# Reading a nanobody interface with YbaB

The starting design is a 113-residue nanobody set against the DNA-binding protein YbaB from Schaalia hyovaginalis.

Target sequence: MTSEAAMAQIRRIEEQVAQANQRADLMKSFQQRVEELRGTATSQRREVSVQVDSGGRLTDVEFTAGFAKLSTQEMADVFLRTLAAARKDAAATARILAIDTFGEDSPVTEQLLAAYERTMPAAPEETGAPPKNRGPILRREL

Starting nanobody: EVQLVESGGGVVQPGGSLRLSCVASRITVSGRPMAWYRQTPGNQRDWLATILSDDRTLYADSVKGRFTVSRDNAKNTVYLQMNSLRPEDTALYYCRDVLDNYWGQGTLVTVSS

In silico complex, binder last:
């Protein structure tokens, strides 16, 4: 191997290391933004407002006098719909942050969004239908 | 406290245009992702458009080609230019600071003959 070919290979390795460091810095920045990410939703008649973190965990709930006027079944239904909407907002927000950090066409963005969608539950399809009986309303399997 | 104040809503005929404004205080809109949403009665807020930290823009399919998001850093203002308006664009329109999750109070747009 010539001395010139050896120096060119060293420069390629140095460029690869710099690119890896840049990707690591962007990932750290994204992780910090996601840690602070919140998704929110408010029910149609403002009975309840819900906030969740990036994992879809409940971080805040606010109820109004309008919520207290609902039947217990309506309370459960409006809360679960609003929670699902807050989780959908968190997912949409994570998408915006990924694109802002890595770019829309980056393979990193595609991988993160696919992984994130896999972990977030879908919203219920019908808001007016009663939930099917699945035991206690509060889902004690938690 | 951060405040976002939307204005520019009104009544317009189908095919018409409006420009909405979102004036921010206590934050600078430059270099921050800012978004527009709208809400119809009985529905959650729908995302419409985002201007990213570097001024790239993203749009929902329902408004792509008709709406344009932009900002004027000197006025600390984000705009939504709405063209070719349709009756289904009738909604309350909100501006959002995506990073810190602040919302404005909304401005009403009505599209009717």
């Amino acid at each position: 191997m010539t001395s010139e070919a050896a120096m060119a290979q060293i420069r390629r390795i140095e460029e690869q290391v710099a690119q890896a460091n840049q990707r690591a810095d962007l990932m750290k920045s994204f992780q910090q933004r996601v840690e602070e990410l919140r998704g929110t939703a408010t029910s149609q008649r403002r009975e309840v407002s819900v906030q969740v973190d990036s994992g879809g965990r409940l971080t805040d709930v606010e109820f109004t006098a309008g919520f207290a006027k609902l039947s217990t079944q309506e309370m459960a239904d409006v809360f679960l719909r609003t929670l699902a909407a807050a989780r959908k907002d968190a997912a949409a927000t994570a998408r915006i942050l990924a694109i802002d950090t890595f770019g829309e066409d980056s393979p990193v963005t595609e991988q993160l969004l696919a992984a994130y969608e896999r972990t977030m539950p879908a919203a219920p399809e019908e808001t007016g239908a009663p939930p099917k009986n699945r035991g206690p309303i509060l889902r004690r399997e938690l | 406290e951060v405040q976002l104040v939307e204005s520019g809503g009104g009544v317009v005929q189908p095919g018409g245009s409006l420009r909405l404004s979102c004036v921010a205080s206590r934050i600078t809109v430059s270099g921050r992702p800012m978004a527009w949403y709208r809400q119809t009665p009985g529905n959650q807020r729908d995302w419409l458009a985002t201007i990213l930290s570097d001024d790239r823009t993203l749009y929902a399919d329902s408004v792509k080609g008709r709406f344009t998001v932009s900002r004027d850093n000197a006025k600390n203002t984000v705009y939504l230019q709405m063209n070719s308006l349709r009756p289904e664009d009738t909604a309350l329109y909100y501006c959002r600071d995506v990073l810190d999750n602040y919302w404005g109070q909304g401005t009403l747009v009505t599209v009717s003959s």

Numbering runs sequentially along each chain, without an antibody numbering scheme. Every structure and binding effect described here is computed rather than measured.

The nanobody's CDR2 loop sits against a target helix. Binder Leu52 and Ser53 meet target Asp100, while binder Arg56 and Leu58 meet target Ile99. In CDR3, binder Arg96 forms a salt bridge with target Asp89 and a hydrogen bond with target Thr93, and binder Leu99 rests against target Arg33. The framework contributes too: binder Gly42 hydrogen-bonds to target Gln44, and binder Gln44 reaches target Thr42 and Ala85.

Each variant carries replacements in the binder and is compared with the incumbent, the best design so far.

## Pro33 to Val

What happens when Pro33 in CDR1 becomes Val?

Result: The replacement is expected to help. Proline only grazes target Ile96 and Asp100, whereas valine packs against Asp100, so a compact branched side chain may fit this spot more snugly. Binder Arg56 gains a hydrogen bond to the backbone of target Asp100, although binder Asp54 now lies near that residue's like charge. The hydrogen bonds from binder Gln44 to target Thr42 and from binder Arg96 to target Thr93 disappear. This variant becomes the incumbent.

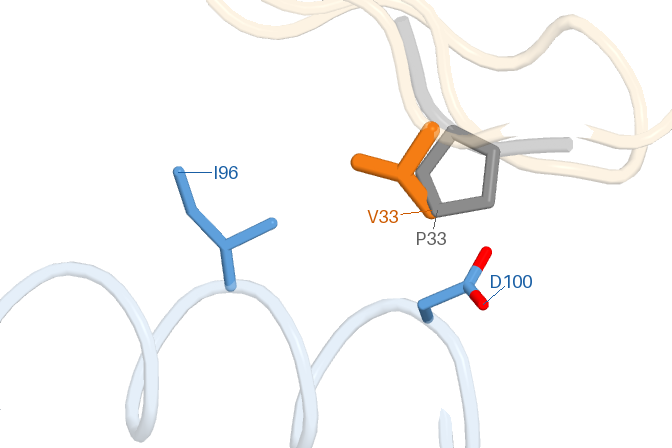
Pro33 to Val beside target Ile96 and Asp100, with the old side chain gray, the new one orange and target residues blue. Here and below, any dashes link polar atoms that lie close in one sampled model; the discussion ignores those that don't recur across predictions.

## Ser53 to Leu

How does the design respond to Ser53 to Leu in CDR2?

Result: It is predicted to bind far worse. Serine hydrogen-bonds to target Asp100 through both backbone and side chain. With leucine, no reliable placement of the nanobody emerges. Losing the hydroxyl and adding bulk beside a carboxylate are both plausible causes. Ser53 stays.

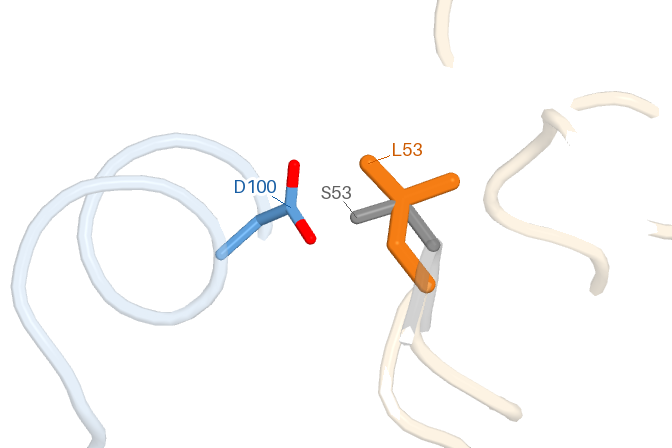
Ser53 to Leu, shown with target Asp100.

## Asp54 to Asn

Does Asp54 to Asn, also in CDR2, make a difference?

Result: Predicted binding is about the same. Asparagine removes a negative charge near target Asp100 but finds no lasting contact. The pose shifts, and binder Arg56 loses its hydrogen bonds to the backbone of target Ile99 and Asp100. That loss may offset any relief from repulsion, and the incumbent stands.

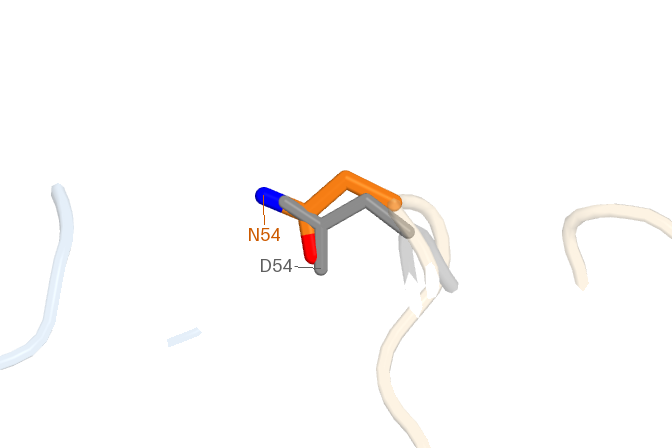
Asp54 to Asn, with no target residue close enough to draw.

## Val98 to Ala and Leu99 to Asn

What follows from pairing Val98 to Ala with Leu99 to Asn in CDR3?

Result: Together they are expected to hurt. Valine packs on target Thr93, which the shorter alanine only brushes. Leucine lightly touches target Arg33, Thr93 and Leu97, while asparagine keeps just the touch on Arg33. As the pose moves, binder Arg96 regains target Thr93 and binder Arg56 loses the backbone of target Asp100. Reduced nonpolar contact may be the cost, though neither replacement can be singled out. Both are dropped.

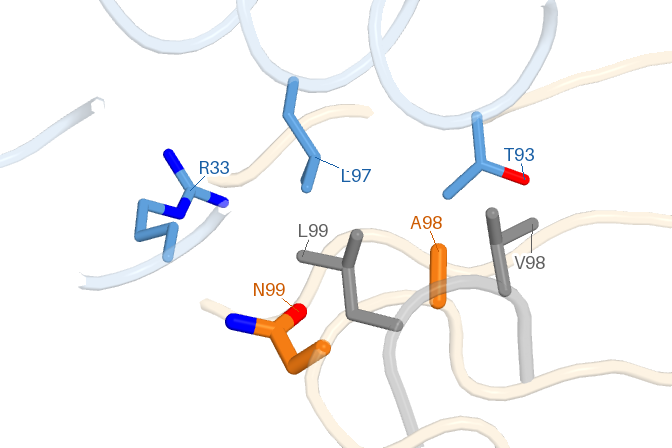
Val98 to Ala and Leu99 to Asn, with target Arg33, Thr93 and Leu97.

## Ser53 to Thr

What does Ser53 to Thr do in CDR2?

Result: It leaves predicted binding essentially unchanged. Threonine preserves serine's hydrogen bonds to target Asp100 and adds packing there. Binder Val33 loses its own packing on that residue, while binder Asn101 gains a hydrogen bond to the backbone of target Arg38. Set beside leucine, this suggests that position 53 suits a small side chain with a hydroxyl. The incumbent keeps serine.

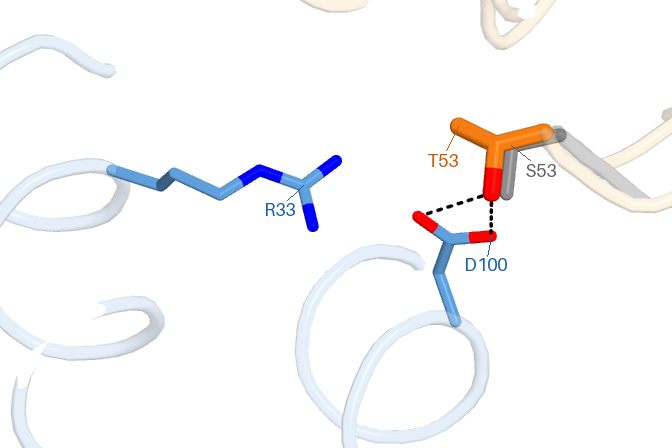
Ser53 to Thr, with target Arg33 and Asp100.

## Leu52 to Asp and Arg96 to Ser

How does a variant with Leu52 to Asp in CDR2 and Arg96 to Ser in CDR3 fare?

Result: It is predicted to bind much worse, and its position on the target becomes uncertain. Aspartate would put a negative charge where leucine packs on target Asp100. Serine cannot supply arginine's salt bridge to target Asp89. Either change could account for the decline, and neither is kept.

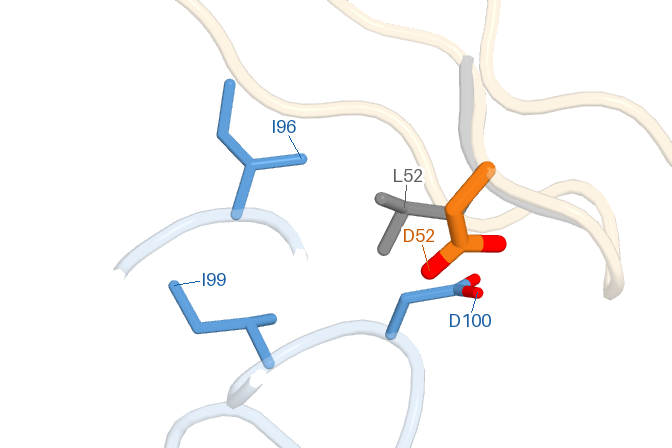
Leu52 to Asp, laid onto the earlier design's pose, with target Ile96, Ile99 and Asp100.

## Leu52 to Phe

What is the effect of Leu52 to Phe in CDR2?

Result: It is expected neither to help nor to hurt. The ring extends leucine's packing on target Asp100 to target Ile96 and Ile99. However, the pose shifts, binder Leu58 leaves target Ile99, and binder Arg56 loses the backbone of target Asp100. The larger side chain seems to trade contacts with its neighbors, so Leu52 remains.

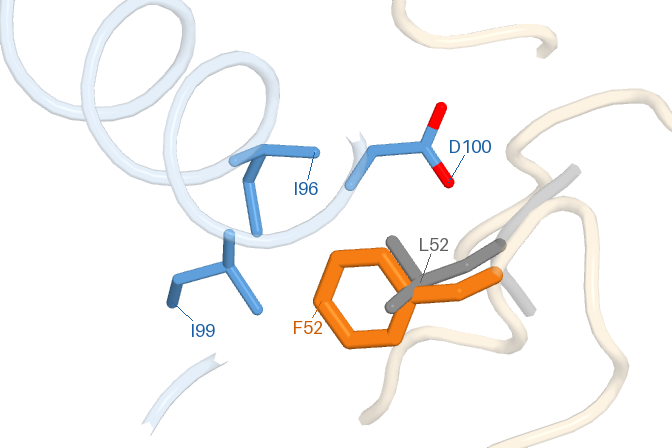
Leu52 to Phe, with target Ile96, Ile99 and Asp100.

## Arg56 to Glu and Leu58 to Ala

What comes of combining Arg56 to Glu and Leu58 to Ala in CDR2?

Result: The pair is expected to hurt badly, and no dependable pose is found. Arginine donates hydrogen bonds to the backbone of target Ile99 and Asp100. Glutamate cannot play that role, and it brings negative charge toward an acidic patch. Alanine, meanwhile, lacks most of the side chain that packs on target Ile99. Their separate costs are unknown, and the incumbent holds.

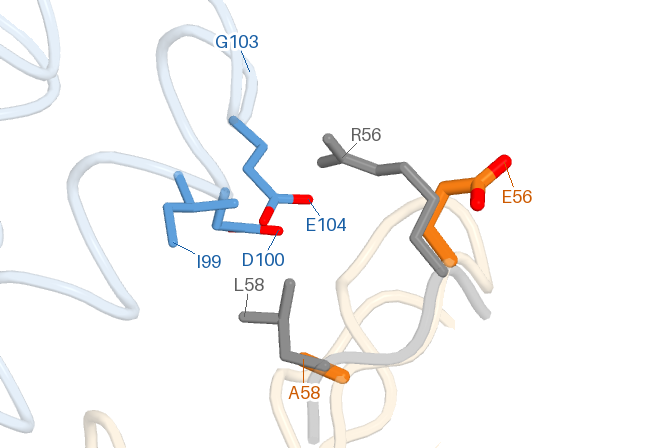
Arg56 to Glu and Leu58 to Ala, with target Ile99, Asp100, Gly103 and Glu104.

## Leu58 to Pro

How does Leu58 to Pro in CDR2 affect the design?

Result: This variant is predicted to bind worse. Leucine packs against target Ile99, while proline makes no consistent contact. The lost nonpolar packing is a likely reason, and proline may also strain the local backbone. Leu58 is retained.

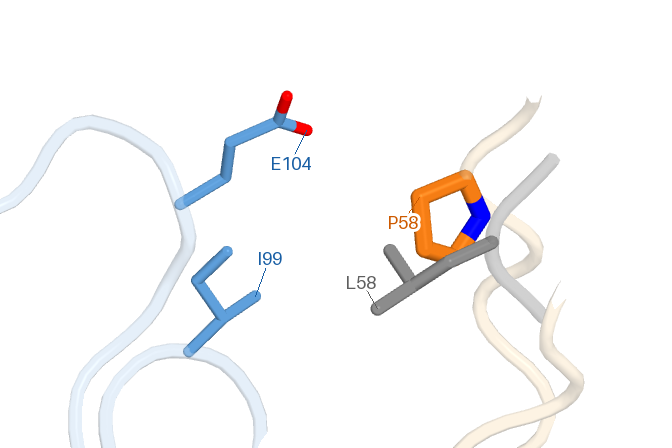
Leu58 to Pro, with target Ile99 and Glu104.

## Leu52 to Phe and Leu99 to Ile

What if Leu52 to Phe in CDR2 comes with Leu99 to Ile in CDR3?

Result: The prediction is about level with the incumbent. Phenylalanine again spreads over target Ile96, Ile99 and Asp100. Isoleucine firms up a light touch on target Leu97, and binder Val98 gains packing on target Ile96. Binder Asp54 no longer sits close to target Asp100, but binder Arg56 loses its bond to that residue and binder Leu58 leaves target Ile99. Gains and losses appear to balance, and neither replacement is adopted.

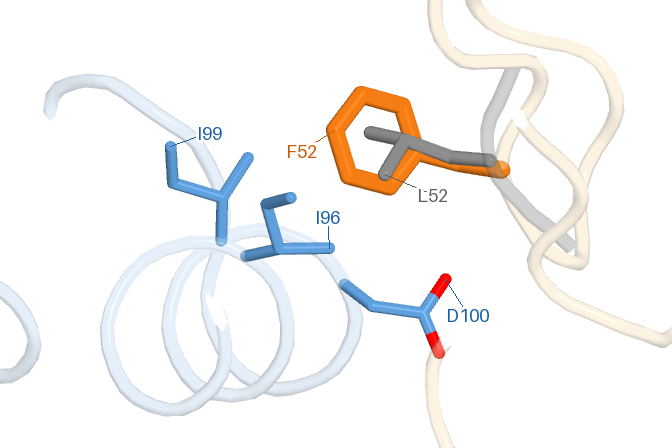
Leu52 to Phe in the paired variant, with target Ile96, Ile99 and Asp100.

## Leu99 to Glu and Asn101 to Thr

Where do Leu99 to Glu and Asn101 to Thr, both in CDR3, take the design?

Result: The variant is predicted to bind better. Where leucine makes only glancing contacts, glutamate forms a salt bridge with target Arg33 and packs on target Leu97. Threonine gives up asparagine's hydrogen bond to target Thr40 but packs on both Thr40 and target Arg38. Binder Trp103 now hydrogen-bonds to target Thr40.

Charge pairing is an attractive explanation, although the gain belongs to the two replacements together. Both join Val33 in the new incumbent.

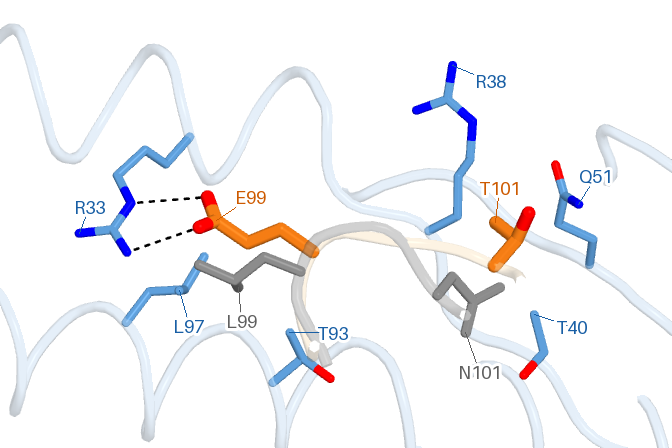
Leu99 to Glu and Asn101 to Thr, with target Arg33, Arg38, Thr40, Gln51, Thr93 and Leu97.

## Ser53 to Tyr and Thr101 to Ser

How do Ser53 to Tyr in CDR2 and Thr101 to Ser in CDR3 play out?

Result: They are expected to hurt severely, leaving no trustworthy pose. Tyrosine has a hydroxyl, but its ring holds it far from where serine bonds to target Asp100. At position 101, serine lacks a methyl group that may support packing on target Arg38 and Thr40. The earlier leucine variant makes bulk at position 53 a suspect, without clearing the other replacement. The incumbent is unchanged.

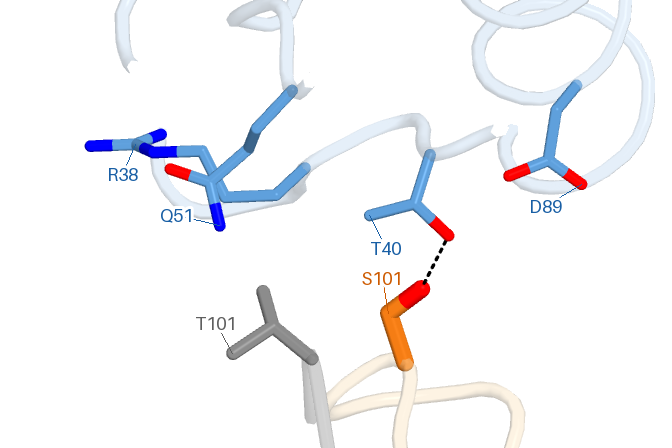
Thr101 to Ser, with target Arg38, Thr40, Gln51 and Asp89.

## Val33 to Arg

What does Val33 to Arg bring to CDR1?

Result: The nanobody is predicted to bind worse. Like valine, arginine packs on target Asp100, and it adds a salt bridge there, as does binder Arg56. Yet the new arginine also lies near the target's own Arg33, and the pose shifts. Repulsion or crowding may outweigh the added attraction, so a salt bridge has to be judged with its surroundings. Val33 stays.

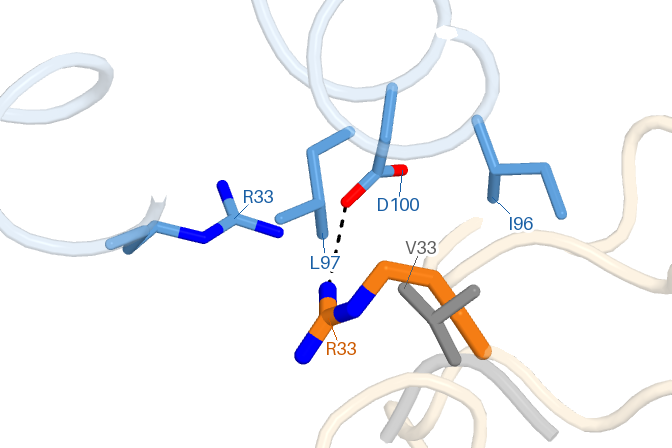
Binder Val33 to Arg, with target Arg33, Ile96, Leu97 and Asp100.

## Glu99 to Ile and Thr101 to Val

What happens with Glu99 to Ile and Thr101 to Val in CDR3?

Result: This combination is expected to hurt. Isoleucine still packs on target Leu97, and valine, like threonine, packs on target Arg38 and Thr40. The visible loss is the salt bridge to target Arg33. That supports a role for glutamate's charge, though threonine's hydroxyl disappears at the same time. Glu99 and Thr101 remain.

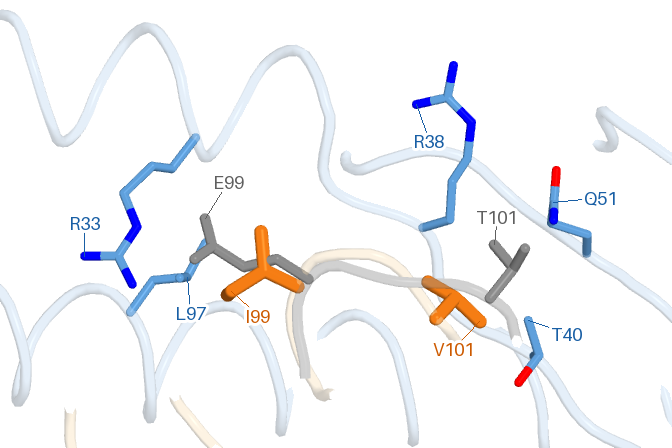
Glu99 to Ile and Thr101 to Val, with target Arg33, Arg38, Thr40, Gln51 and Leu97.

## Val29 to Ile

Does Val29 to Ile in CDR1 alter the picture?

Result: No appreciable change in binding is predicted. Neither side chain stays in contact with the target, so the extra carbon probably has nothing there to engage. The incumbent keeps Val29.

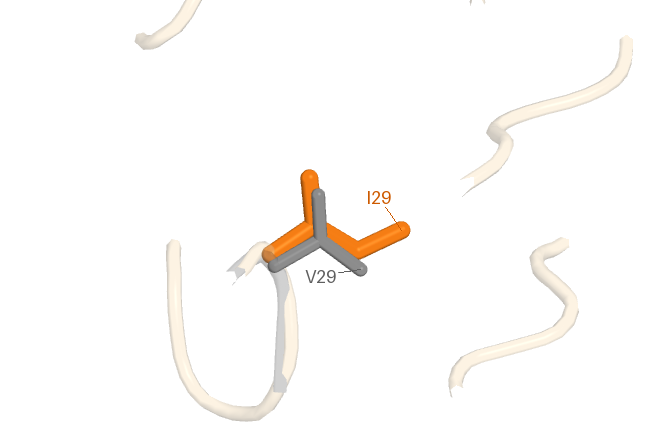
Val29 to Ile, with no target residue near enough to show.

## Leu52 to Asn and Leu58 to Lys

How does CDR2 respond to Leu52 to Asn together with Leu58 to Lys?

Result: The variant is predicted to bind worse. Asparagine still packs on target Asp100, while lysine keeps contact with target Ile99 and adds packing and a salt bridge with target Glu104. Binder Asp54 is no longer close to target Asp100, but binder Arg56 loses its bond to the backbone of target Ile99. These contacts do not readily explain the decline. Polar side chains may simply cover this partly nonpolar surface less well, and both leucines stay.

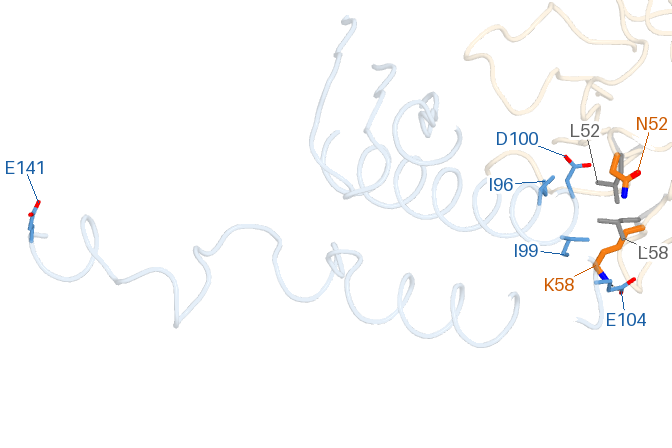
Leu52 to Asn and Leu58 to Lys, with target Ile96, Ile99, Asp100, Glu104 and Glu141.

## Asp54 to Asn with the current CDR3

What does Asp54 to Asn do now that the incumbent carries Glu99 and Thr101?

Result: Once more, predicted binding hardly moves. The like-charge pairing with target Asp100 gives way to a faint touch, and binder Arg56 again loses its bond to the backbone of target Ile99. Neutralizing this position shows no net benefit in either background, so Asp54 remains.

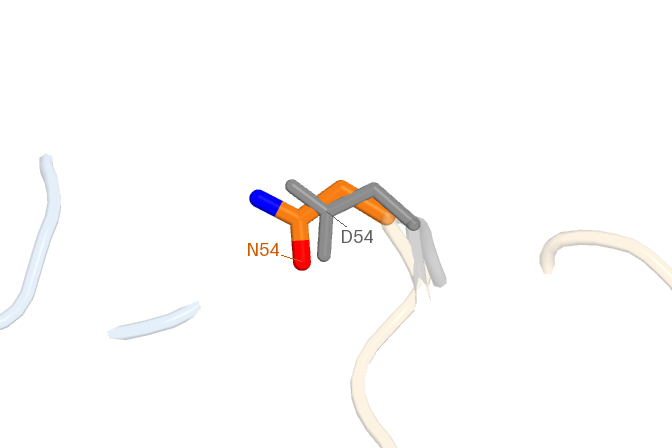
Asp54 to Asn in the later background, with no target residue within drawing distance.

## The resulting design

The best design overall carries Pro33 to Val, Leu99 to Glu and Asn101 to Thr. It is predicted to bind far better than the starting nanobody, with moderate confidence in the modelled interface.

Final nanobody: EVQLVESGGGVVQPGGSLRLSCVASRITVSGRVMAWYRQTPGNQRDWLATILSDDRTLYADSVKGRFTVSRDNAKNTVYLQMNSLRPEDTALYYCRDVEDTYWGQGTLVTVSS

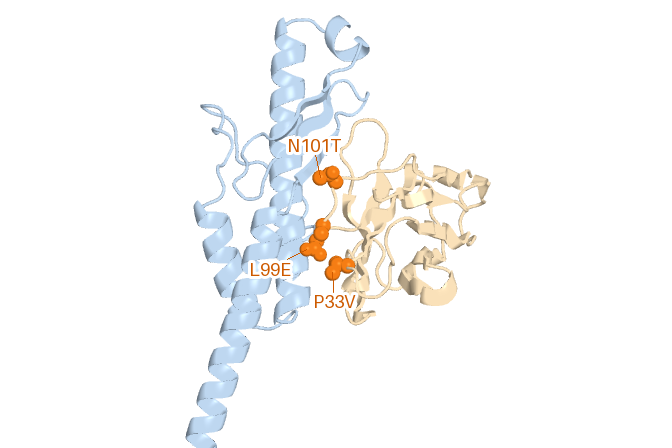
The whole final complex, with the target pale blue, the binder pale orange and side chains that differ from the start as orange spheres.

## What this target wants from a binder

The predictions favor a close fit around target Ile99 and Asp100. Binder position 53 suits a small hydroxyl-bearing residue, Ser or Thr, and position 33 suits the compact, uncharged Val. Nonpolar side chains are favored at 52 and 58, with Leu at both or Phe tolerated at 52. Arg56 supplies a hydrogen bond to the target backbone.

In CDR3, the favored arrangement pairs binder Arg96 with target Asp89 and binder Glu99 with target Arg33. Binder Val98 packs on target Thr93, and binder Thr101 on target Arg38 and Thr40. Evidence for these positions comes from paired replacements, so individual contributions remain uncertain. Untested framework contacts complete the model, including binder Trp47 with target Ile137, binder Asp61 with target Arg140 and binder Trp103 with target Thr40.

The predictions argue against bulk at binder position 53, Arg at 33 and Pro at 58. They also disfavor the combinations that put acidic residues at 52 or 56 while removing another contact. An added salt bridge or broader packing is expected to help only when the surrounding interface accommodates it.